Antibody recognition of a CdiI immunity protein domain

A tyrosine on a loop of the target lay where the heavy and light chains of an antibody Fv met, in a site that also held several acidic side chains. The target was the CdiI immunity protein domain-containing protein of Paludifilum halophilum, or possibly one domain of it. All structures and binding effects described here were predicted by computation, and none was measured.

Target sequence: MCDQEKIKDEMFDFLASEFHQDIESPEEALQELIRESDYIVLDNTLKFIKKFLELKISQEEKSEFIKEHACIYFPAIGMTPLEWLKKIATDLEQSVKVKKAEEKGR

Starting Fv: VH: EVQLVESGGGLVQPGGSLRLSCAASGFPVRKYDMHWVRQAPGKGLEWVGLIRPYKGKIIYDPKFQDRATISADNSKNTAYLQMNSLRAEDTAVYYCARNYNKLLAYWGQGTLVTVSS VL: DIQMTQSPSSLSASVGDRVTITCRASRDINNKLNWYQQKPGKAPKVLIYYAEFLEEGVPSRFSGSGSGTDYTLTISSLQPEDFATYYCLQDYSYPWTFGQGTKVEIK

The predicted pose of the binder on its target:
């Protein structure tokens, strides 16, 4: 299996597990992930999201992959699939910083 | 190319059982929600239930829950609907459908089940 | 279970007519309503999702509106290929439930 297929499989598992048909909303699903995970899990998630975003496939191919596997009505949240994924990467990066700070304050 | 082919329909006596198959090609069944929807002749659509193989989750409309079993075999790339205690009102075309997002975007052509004495 | 009541059950219309189909949920479904079109002998096809958004490739003469319990599908100028049966589907809670359907026929 090439590195690109490995990255896509990890991305599928993330999208299908966290943004499935039964979520209340994409924002609530993201907040639950952040709440339930330690910073190591979130940092690993962020790393493979970044690897997916850096894949040498078209923006359209990346967008279609996200749309197919995330159960999100993207027009209803006012974002394209790629805009949304970049936003959650930013949110995860911030949450890792916060959780690292909390661990140090213990 | 995404394709879904239902099979296993036919004539069944009241009280009988049937196992319907949904053979999938062009995608791995493990990675998608697979739905069953039926339609009695000349009538509307009725959602029966779904299986989410990658999460091991199965959800039924409660009116079928005690006599229907939905399953999937990832090695055969096939979803199944087992119906027991069949009645005349179960006569319908049975469709399987795969999700795209929350939408039922890909459907098979259906298989007819006729429950008649 | 959320009951979806569609009206009318059938209608006759001419090419060029404005057609309106309504769907009422037994409780608030927060715009989690989709519209499907089905032609005889074929599987359904999605037209509208989240009450108002057109699926890719669906002609702009189709539109959806509504909120809460009351939703509407509108065809602004009926075309020959639009004679079909239309279903609403709520995906707010399990079990997912369809409306009874509205058959649109040539007058």
């Amino acid at each position: 299996m090439c590195d690109q297929e490995k990255i896509k499989d990890e991305m599928f598992d993330f999208l299908a597990s966290e943004f499935h048909q039964d979520i209340e909303s994409p924002e609530e699903a993201l907040q639950e992930l952040i709440r339930e995970s330690d910073y190591i899990v979130l940092d690993n998630t962020l790393k493979f999201i970044k690897k997916f975003l850096e894949l040498k496939i078209s923006q359209e191919e990346k967008s279609e992959f996200i749309k197919e596997h995330a159960c999100i009505y993207f027009p209803a949240i006012g974002m394209t699939p790629l805009e949304w994924l970049k936003k959650i990467a930013t949110d995860l990066e911030q949450s890792v910083k916060v959780k690292k700070a909390e661990e140090k304050g213990r | 190319e995404v394709q879904l082919v239902e099979s296993g329909g036919g004539l069944v006596q009241p009280g009988g059982s049937l196992r319907l198959s949904c053979a999938a090609s062009g995608f791995p069944v493990r990675k998608y929600d697979m739905h069953w929807v039926r339609q009695a002749p000349g009538k509307g659509l009725e959602w029966v239930g779904l299986i989410r193989p990658y999460k091991g989750k199965i959800i039924y409309d409660p009116k079928f829950q005690d006599r229907a079993t939905i399953s999937a075999d990832n090695s055969k790339n096939t979803a199944y609907l087992q119906m027991n205690s069949l009645r005349a009102e179960d006569t319908a075309v049975y469709y399987c459908a795969r999700n795209y997002n929350k939408l039922l975007a890909y459907w098979g052509q259906g298989t007819l089940v006729t429950v008649s004495s | 279970d959320i009951q979806m009541t569609q009206s009318p059950s059938s209608l006759s219309a001419s090419v060029g007519d404005r057609v309106t189909i309504t769907c009422r949920a037994s409780r608030d479904i927060n715009n989690k309503l989709n519209w499907y079109q089905q032609k005889p002998g074929k599987a359904p096809k999605v037209l509208i999702y989240y009450a108002e958004f057109l699926e890719e490739g669906v002609p702009s003469r189709f539109s959806g509106s509504g909120s809460g319990t009351d939703y509407t599908l509108t065809i602004s100028s009926l075309q020959p290929e639009d004679f079909a049966t239309y279903y609403c589907l709520q995906d707010y809670s399990y079990p997912w439930t369809f409306g009874q359907g509205t058959k649109v026929e040539i007058k």

Numbering is sequential along each chain. Antibody residues are marked heavy or light, and all others belong to the target. Each trial was made from, and compared with, the best design so far.

The first trial was heavy p.Leu50Ile/p.Asn101Gln. The leucine only grazed Gln21, while the asparagine hydrogen-bonded to the backbone of Ala70 and Ile72 and lay against Cys71 and Tyr73. The modelled interface improved, and both mutations were kept. The isoleucine stayed marginal, but the glutamine rested on Lys67 and made a main-chain hydrogen bond with it, and heavy Tyr100 also bonded to Lys67. The longer amide may have reseated heavy CDR3, although neither mutation was tested alone.

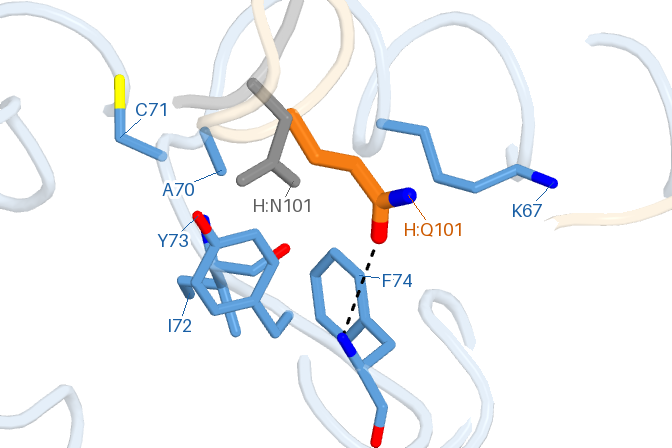
Heavy p.Asn101Gln, with the old side chain gray, the new one orange, and target Lys67 and Ala70 to Phe74 blue. Throughout, dashed lines are the polar contacts of just the one model drawn; some don't hold up in repeat predictions, and the text doesn't count them.

Heavy p.Tyr32His replaced a ring that lay against Glu68 and His69 and hydrogen-bonded to Glu68. It was predicted to be beneficial and was carried forward. Histidine kept both neighbours without the hydrogen bond, and heavy Lys102 gained hydrogen bonds to Gln21. Perhaps the smaller ring let the surrounding loops settle better.

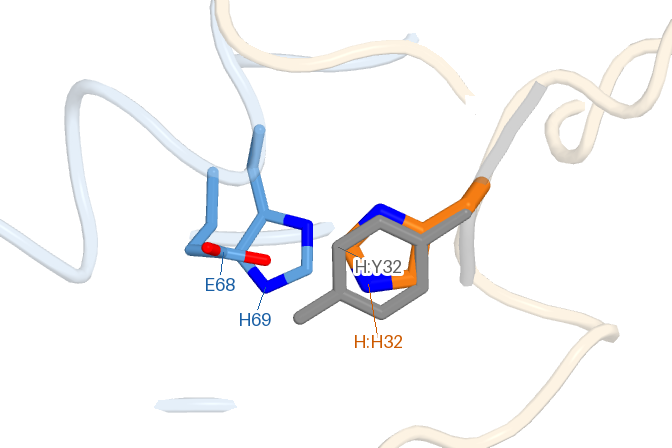
Heavy p.Tyr32His beside target Glu68 and His69.

Light p.Tyr49Lys altered a framework residue that touched Tyr73 and Pro75. This was expected to hurt and was dropped. Lysine reached only Tyr73, and heavy Gln101 lost its bonds to the backbone of Lys67 and Phe74. A charged group was probably a poor match for this largely nonpolar patch.

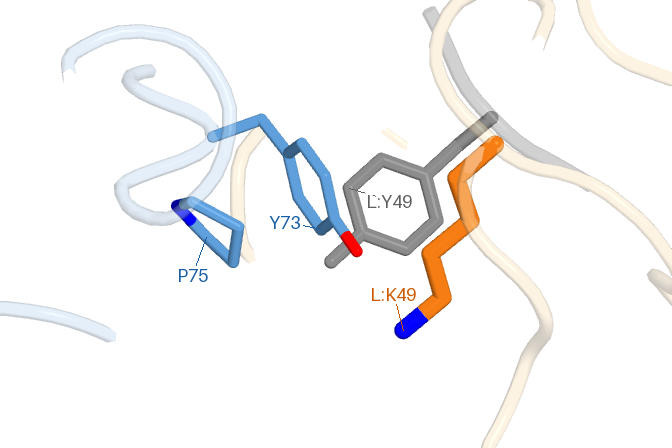
Light p.Tyr49Lys with target Tyr73 and Pro75.

Heavy p.His32Leu put an aliphatic side chain in place of the ring against Glu68 and His69. The modelled interface deteriorated sharply, so histidine stayed. Leucine found no lasting contact, and the backbone of heavy Lys31 lost a hydrogen bond to His69. Hydrophobic bulk apparently could not replace a flat, polar ring.

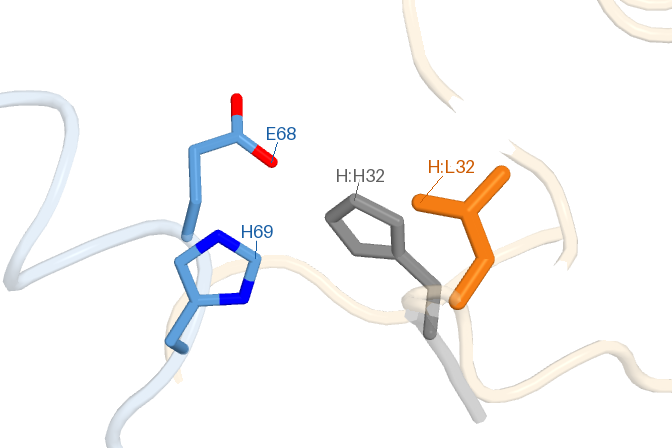
Heavy p.His32Leu with target Glu68 and His69.

The next trial joined heavy p.His32Arg to light p.Phe53Tyr. The histidine adjoined Glu68 and His69, and the phenylalanine covered Pro75 and Ala76. The pair was predicted to be strongly deleterious and was discarded. Tyrosine kept the phenylalanine's contacts, while arginine touched Glu68 without forming a salt bridge and hydrogen-bonded to His69. Heavy Lys31 again lost its bond to His69. The long arginine may have disturbed its loop, but the two effects could not be separated.

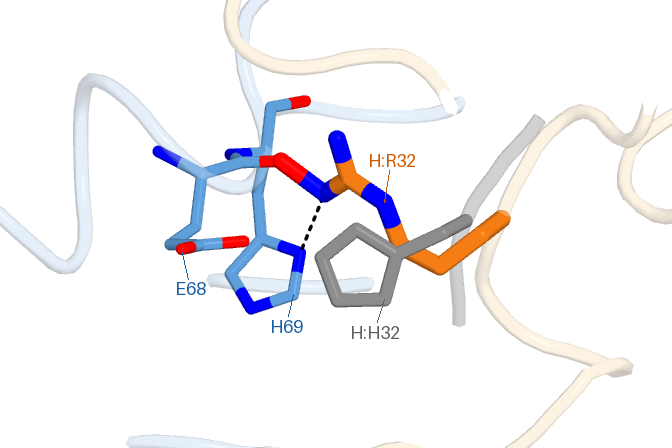
Heavy p.His32Arg with target Glu68 and His69.

Heavy p.His32Ala cut the side chain facing Glu68 and His69 to a methyl group. It was expected to hurt greatly and was not kept. Alanine made no stable contact, and heavy Lys102 lost hydrogen bonds to Gln21. Together with the other variants, this suggested that the position needed a ring and that smallness alone was no advantage.

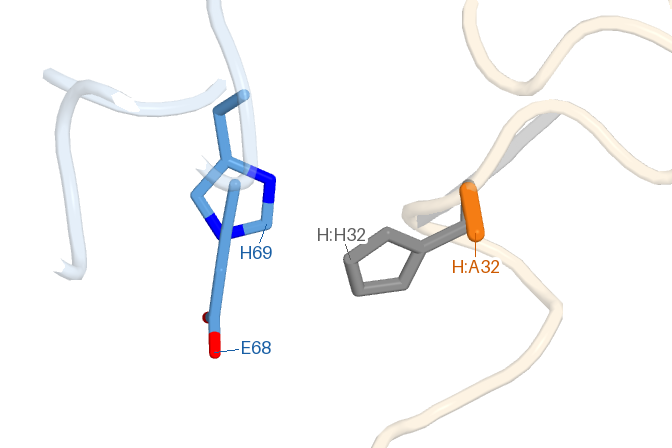
Heavy p.His32Ala near target Glu68 and His69.

Light p.Asp91His changed a carboxylate that hydrogen-bonded to Tyr73. A large deterioration of the modelled interface followed, and aspartate was retained. Histidine did not engage the target, and heavy Gln101 lost its bonds to the target backbone. The bulkier ring probably could not accept a bond from the tyrosine hydroxyl in the same space.

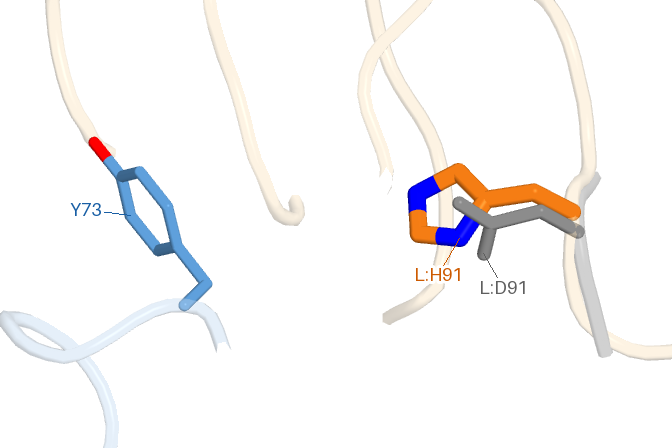
Light p.Asp91His with target Tyr73.

Light p.Tyr49Val shortened the residue lying on Tyr73 and Pro75. The mutation was expected to help, and it joined the best design so far. Valine touched only Tyr73, but heavy Gln101 and light Phe53 closed against that ring and light Glu55 hydrogen-bonded to it, while some heavy-chain bonds to Gln21 were lost. A small nonpolar residue seemed to make room for these neighbours. Lysine had brought similar packing without the light Glu55 bond, which may explain the difference.

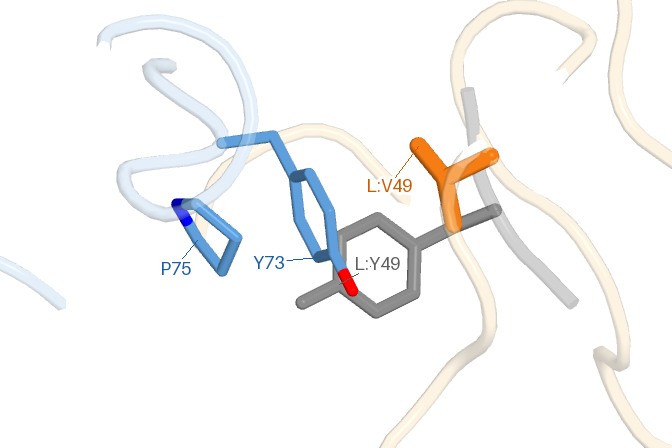
Light p.Tyr49Val beside target Tyr73 and Pro75.

In heavy p.Arg98Tyr/p.Tyr100Leu, the original arginine formed a salt bridge with Glu68. The original tyrosine lay along Glu64, Lys67 and Glu68, hydrogen-bonding to the first two. The combination was predicted to be severely deleterious and was set aside. The new tyrosine had no steady partner, and leucine touched only Glu68. The likely cause was the combined loss of polar partners for this charged helix.

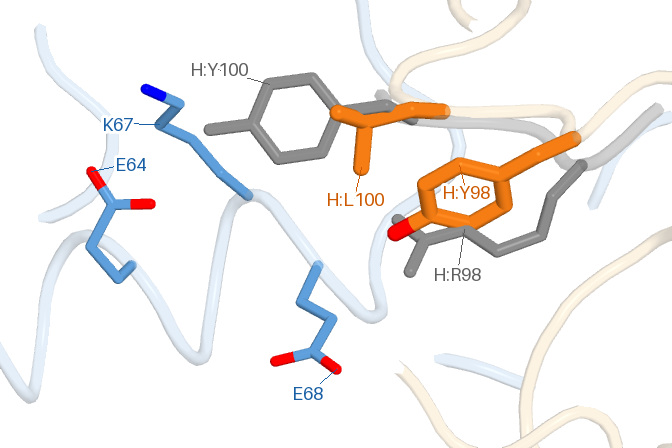
Heavy p.Arg98Tyr/p.Tyr100Leu with target Glu64, Lys67 and Glu68.

Light p.Lys32Arg exchanged an amine that hydrogen-bonded to the backbone of Ile23 and Glu24. The predicted effect was neutral, and lysine remained. Arginine only brushed Gln21 and Ile23, while heavy Lys102 regained a bond to the Gln21 backbone. Either the changes offset each other or the lysine's bonds contributed little.

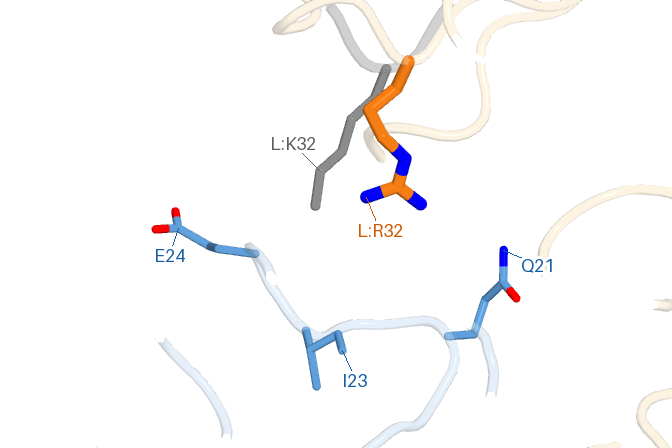
Light p.Lys32Arg with target Gln21, Ile23 and Glu24.

Light p.Lys32Asn/p.Val49Met changed that same backbone-binding lysine along with the valine against Tyr73. The modelled interface deteriorated, and neither was adopted. Asparagine scarcely reached Tyr73. Methionine still lay against it, but the light Glu55 bond disappeared. The longer side chain may have crowded that bond, though the loss of lysine could also have mattered.

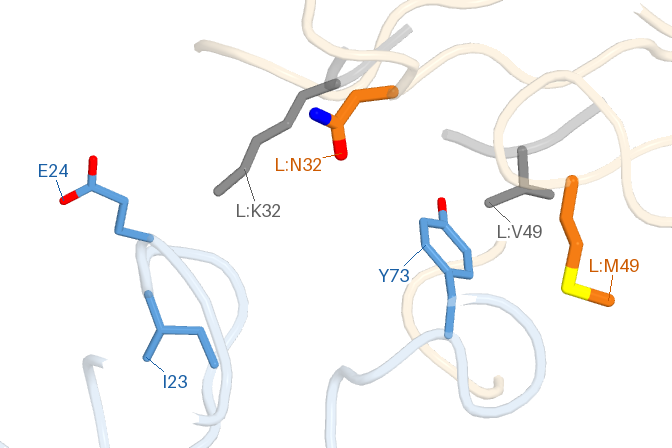
Light p.Lys32Asn/p.Val49Met with target Ile23, Glu24 and Tyr73.

Light p.Tyr92Phe removed the hydroxyl from a residue in glancing contact with Glu24. The modelled interface was about as good as before, so tyrosine stayed. Phenylalanine made no persistent contact, consistent with a position at the rim of the site.

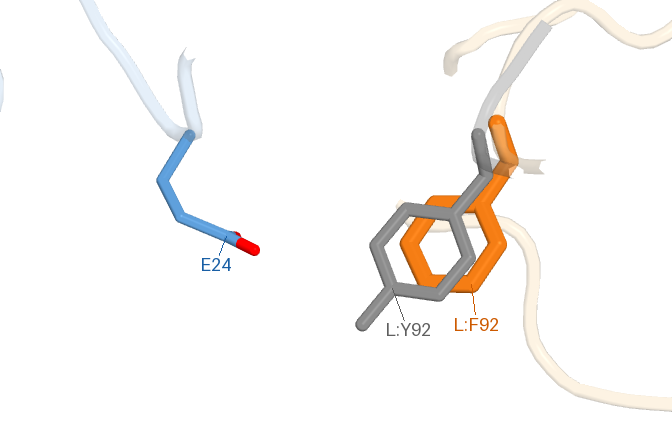
Light p.Tyr92Phe near target Glu24.

Light p.Val49Tyr/p.Phe53Tyr replaced the valine on Tyr73 and the phenylalanine that now spanned Tyr73, Pro75 and Ala76. Together they were expected to hurt, and both were dropped. The restored light Tyr49 recovered Pro75, but light Tyr53 touched only Pro75 and Ala76, and Tyr73 also lost heavy Gln101 and light Glu55. This looked like a reversal of the valine's effect, with the added hydroxyl's share unknown.

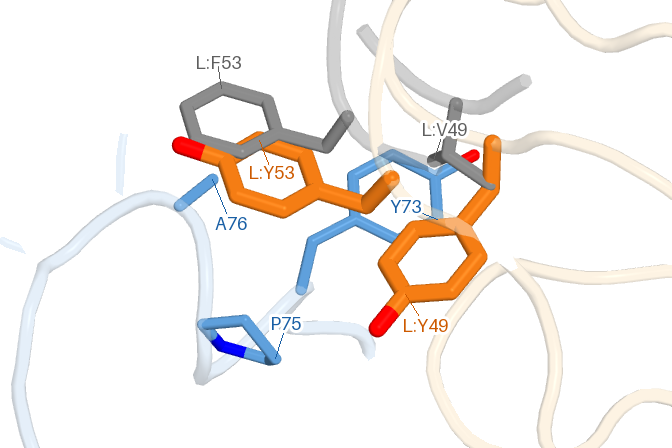
Light p.Val49Tyr/p.Phe53Tyr with target Tyr73, Pro75 and Ala76.

Light p.Val49Tyr/p.Tyr50Met paired the same reversion beside Tyr73 with a change to the ring resting on Ala76. The pair was predicted to be deleterious and went no further. Light Tyr49 touched Tyr73 and Pro75, methionine touched Tyr73 and Ala76, and light Asp91 recovered its bond to Tyr73. However, heavy Gln101, light Phe53 and light Glu55 all let go of Tyr73, again suggesting that a large residue at light position 49 displaced more useful contacts.

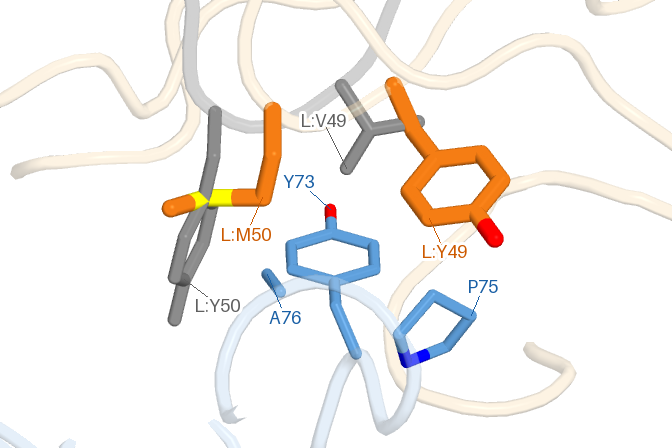
Light p.Val49Tyr/p.Tyr50Met with target Tyr73, Pro75 and Ala76.

Heavy p.Arg52Gln/p.Gln101Leu involved two loops. The arginine hydrogen-bonded to His20 and formed a salt bridge with Asp22. The glutamine lay against Lys67 and Tyr73 and bonded to the backbone of Lys67 and Phe74. The modelled interface deteriorated, leaving the best design so far unchanged. Heavy Gln52 hardly reached Gln21, and leucine sat against Lys67, Tyr73 and Phe74 without hydrogen bonds. Nonpolar contact apparently did not repay the polar interactions lost at the two positions.

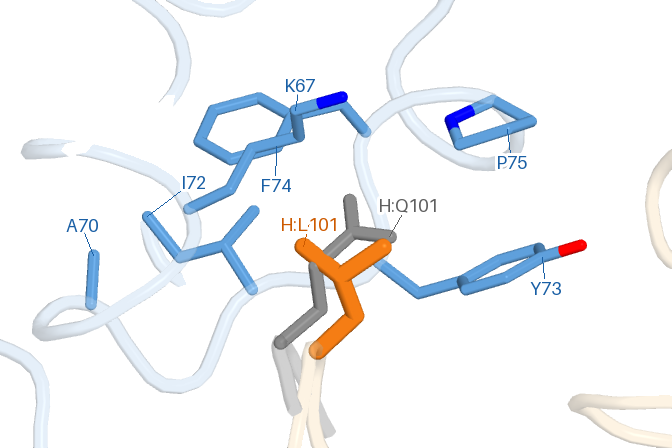
Heavy p.Gln101Leu with target Lys67, Ala70 and Ile72 to Pro75.

Heavy p.Ile50Leu/p.Lys55Leu changed two residues that had no stable contact with the target. This trial was predicted to be beneficial, and both mutations were adopted. Heavy Leu50, the starting residue restored, remained out of contact, whereas heavy Leu55 settled on Ser17 and His20. Heavy Tyr54 shifted from Ser17 to Phe12 and heavy Lys102 reached Ile72, although heavy Arg52 lost its bond to His20. The new patch under heavy Leu55 was the likelier source of the gain, but it was not isolated.

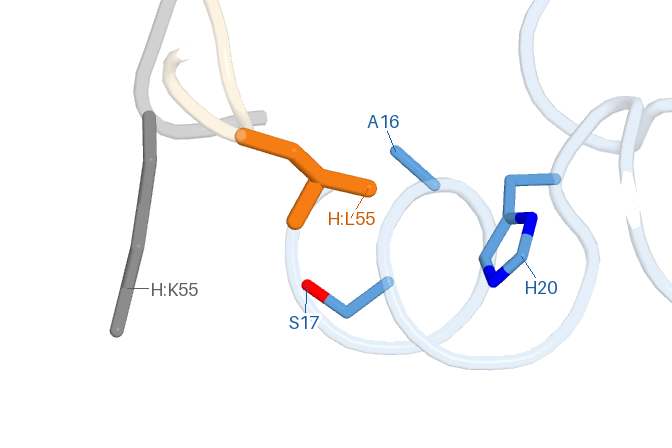
Heavy p.Lys55Leu with target Ala16, Ser17 and His20.

Heavy p.Arg98His replaced the salt-bridge partner of Glu68. It was expected to hurt, and arginine was retained. Histidine made no steady contact, and although heavy His32 gained a hydrogen bond to Glu68, heavy CDR3 lost contacts with Ile72 and Tyr73. Like tyrosine before it, histidine presumably lacked the charge and flexible reach needed here.

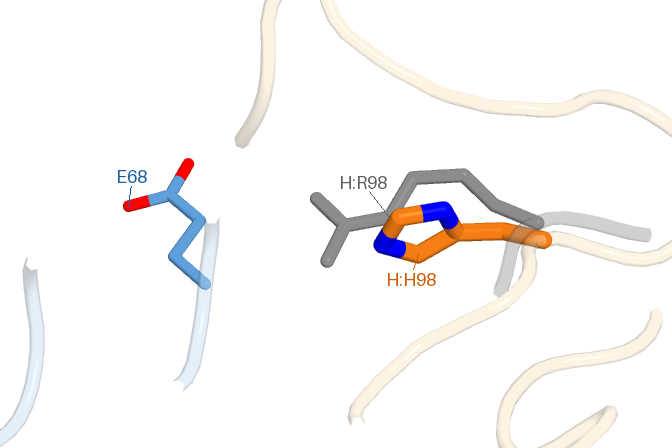
Heavy p.Arg98His with target Glu68.

The best design overall carried heavy p.Tyr32His/p.Lys55Leu/p.Asn101Gln and light p.Tyr49Val. Its modelled interface was greatly improved over the start and was predicted with confidence.

Final Fv: VH: EVQLVESGGGLVQPGGSLRLSCAASGFPVRKHDMHWVRQAPGKGLEWVGLIRPYLGKIIYDPKFQDRATISADNSKNTAYLQMNSLRAEDTAVYYCARNYQKLLAYWGQGTLVTVSS VL: DIQMTQSPSSLSASVGDRVTITCRASRDINNKLNWYQQKPGKAPKVLIVYAEFLEEGVPSRFSGSGSGTDYTLTISSLQPEDFATYYCLQDYSYPWTFGQGTKVEIK

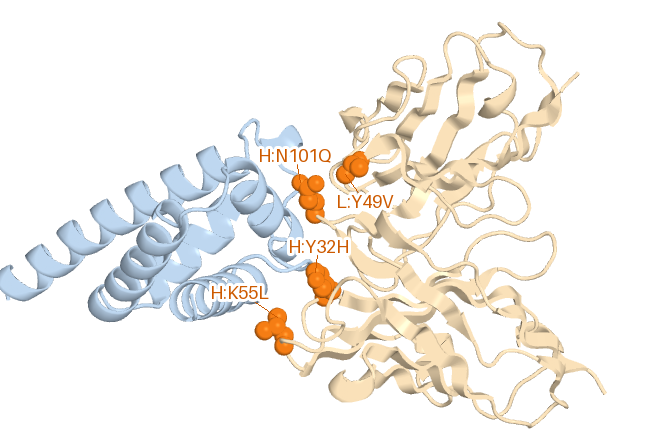
The final complex, with the target pale blue, the antibody pale orange and the side chains that differ from the start as orange spheres.

The predictions favored a binder that surrounded Tyr73, with a small nonpolar residue at light position 49, rings at light positions 50 and 53, glutamine at heavy position 101 and a hydrogen bond from light Glu55. Along the helix from Glu64 to His69 they favored the charge of heavy Arg98, a compact polar ring at heavy position 32 and probably the phenol of heavy Tyr100. Across the site, heavy Arg52 and heavy Lys57 paired with Asp22, while heavy Tyr54 and heavy Leu55 supplied hydrophobic contact from Phe12 to His20. The predictions argued against lysine or bulk at light position 49, histidine in place of light Asp91, side chains without a ring at heavy position 32, and giving up the arginines that met the target's carboxylates.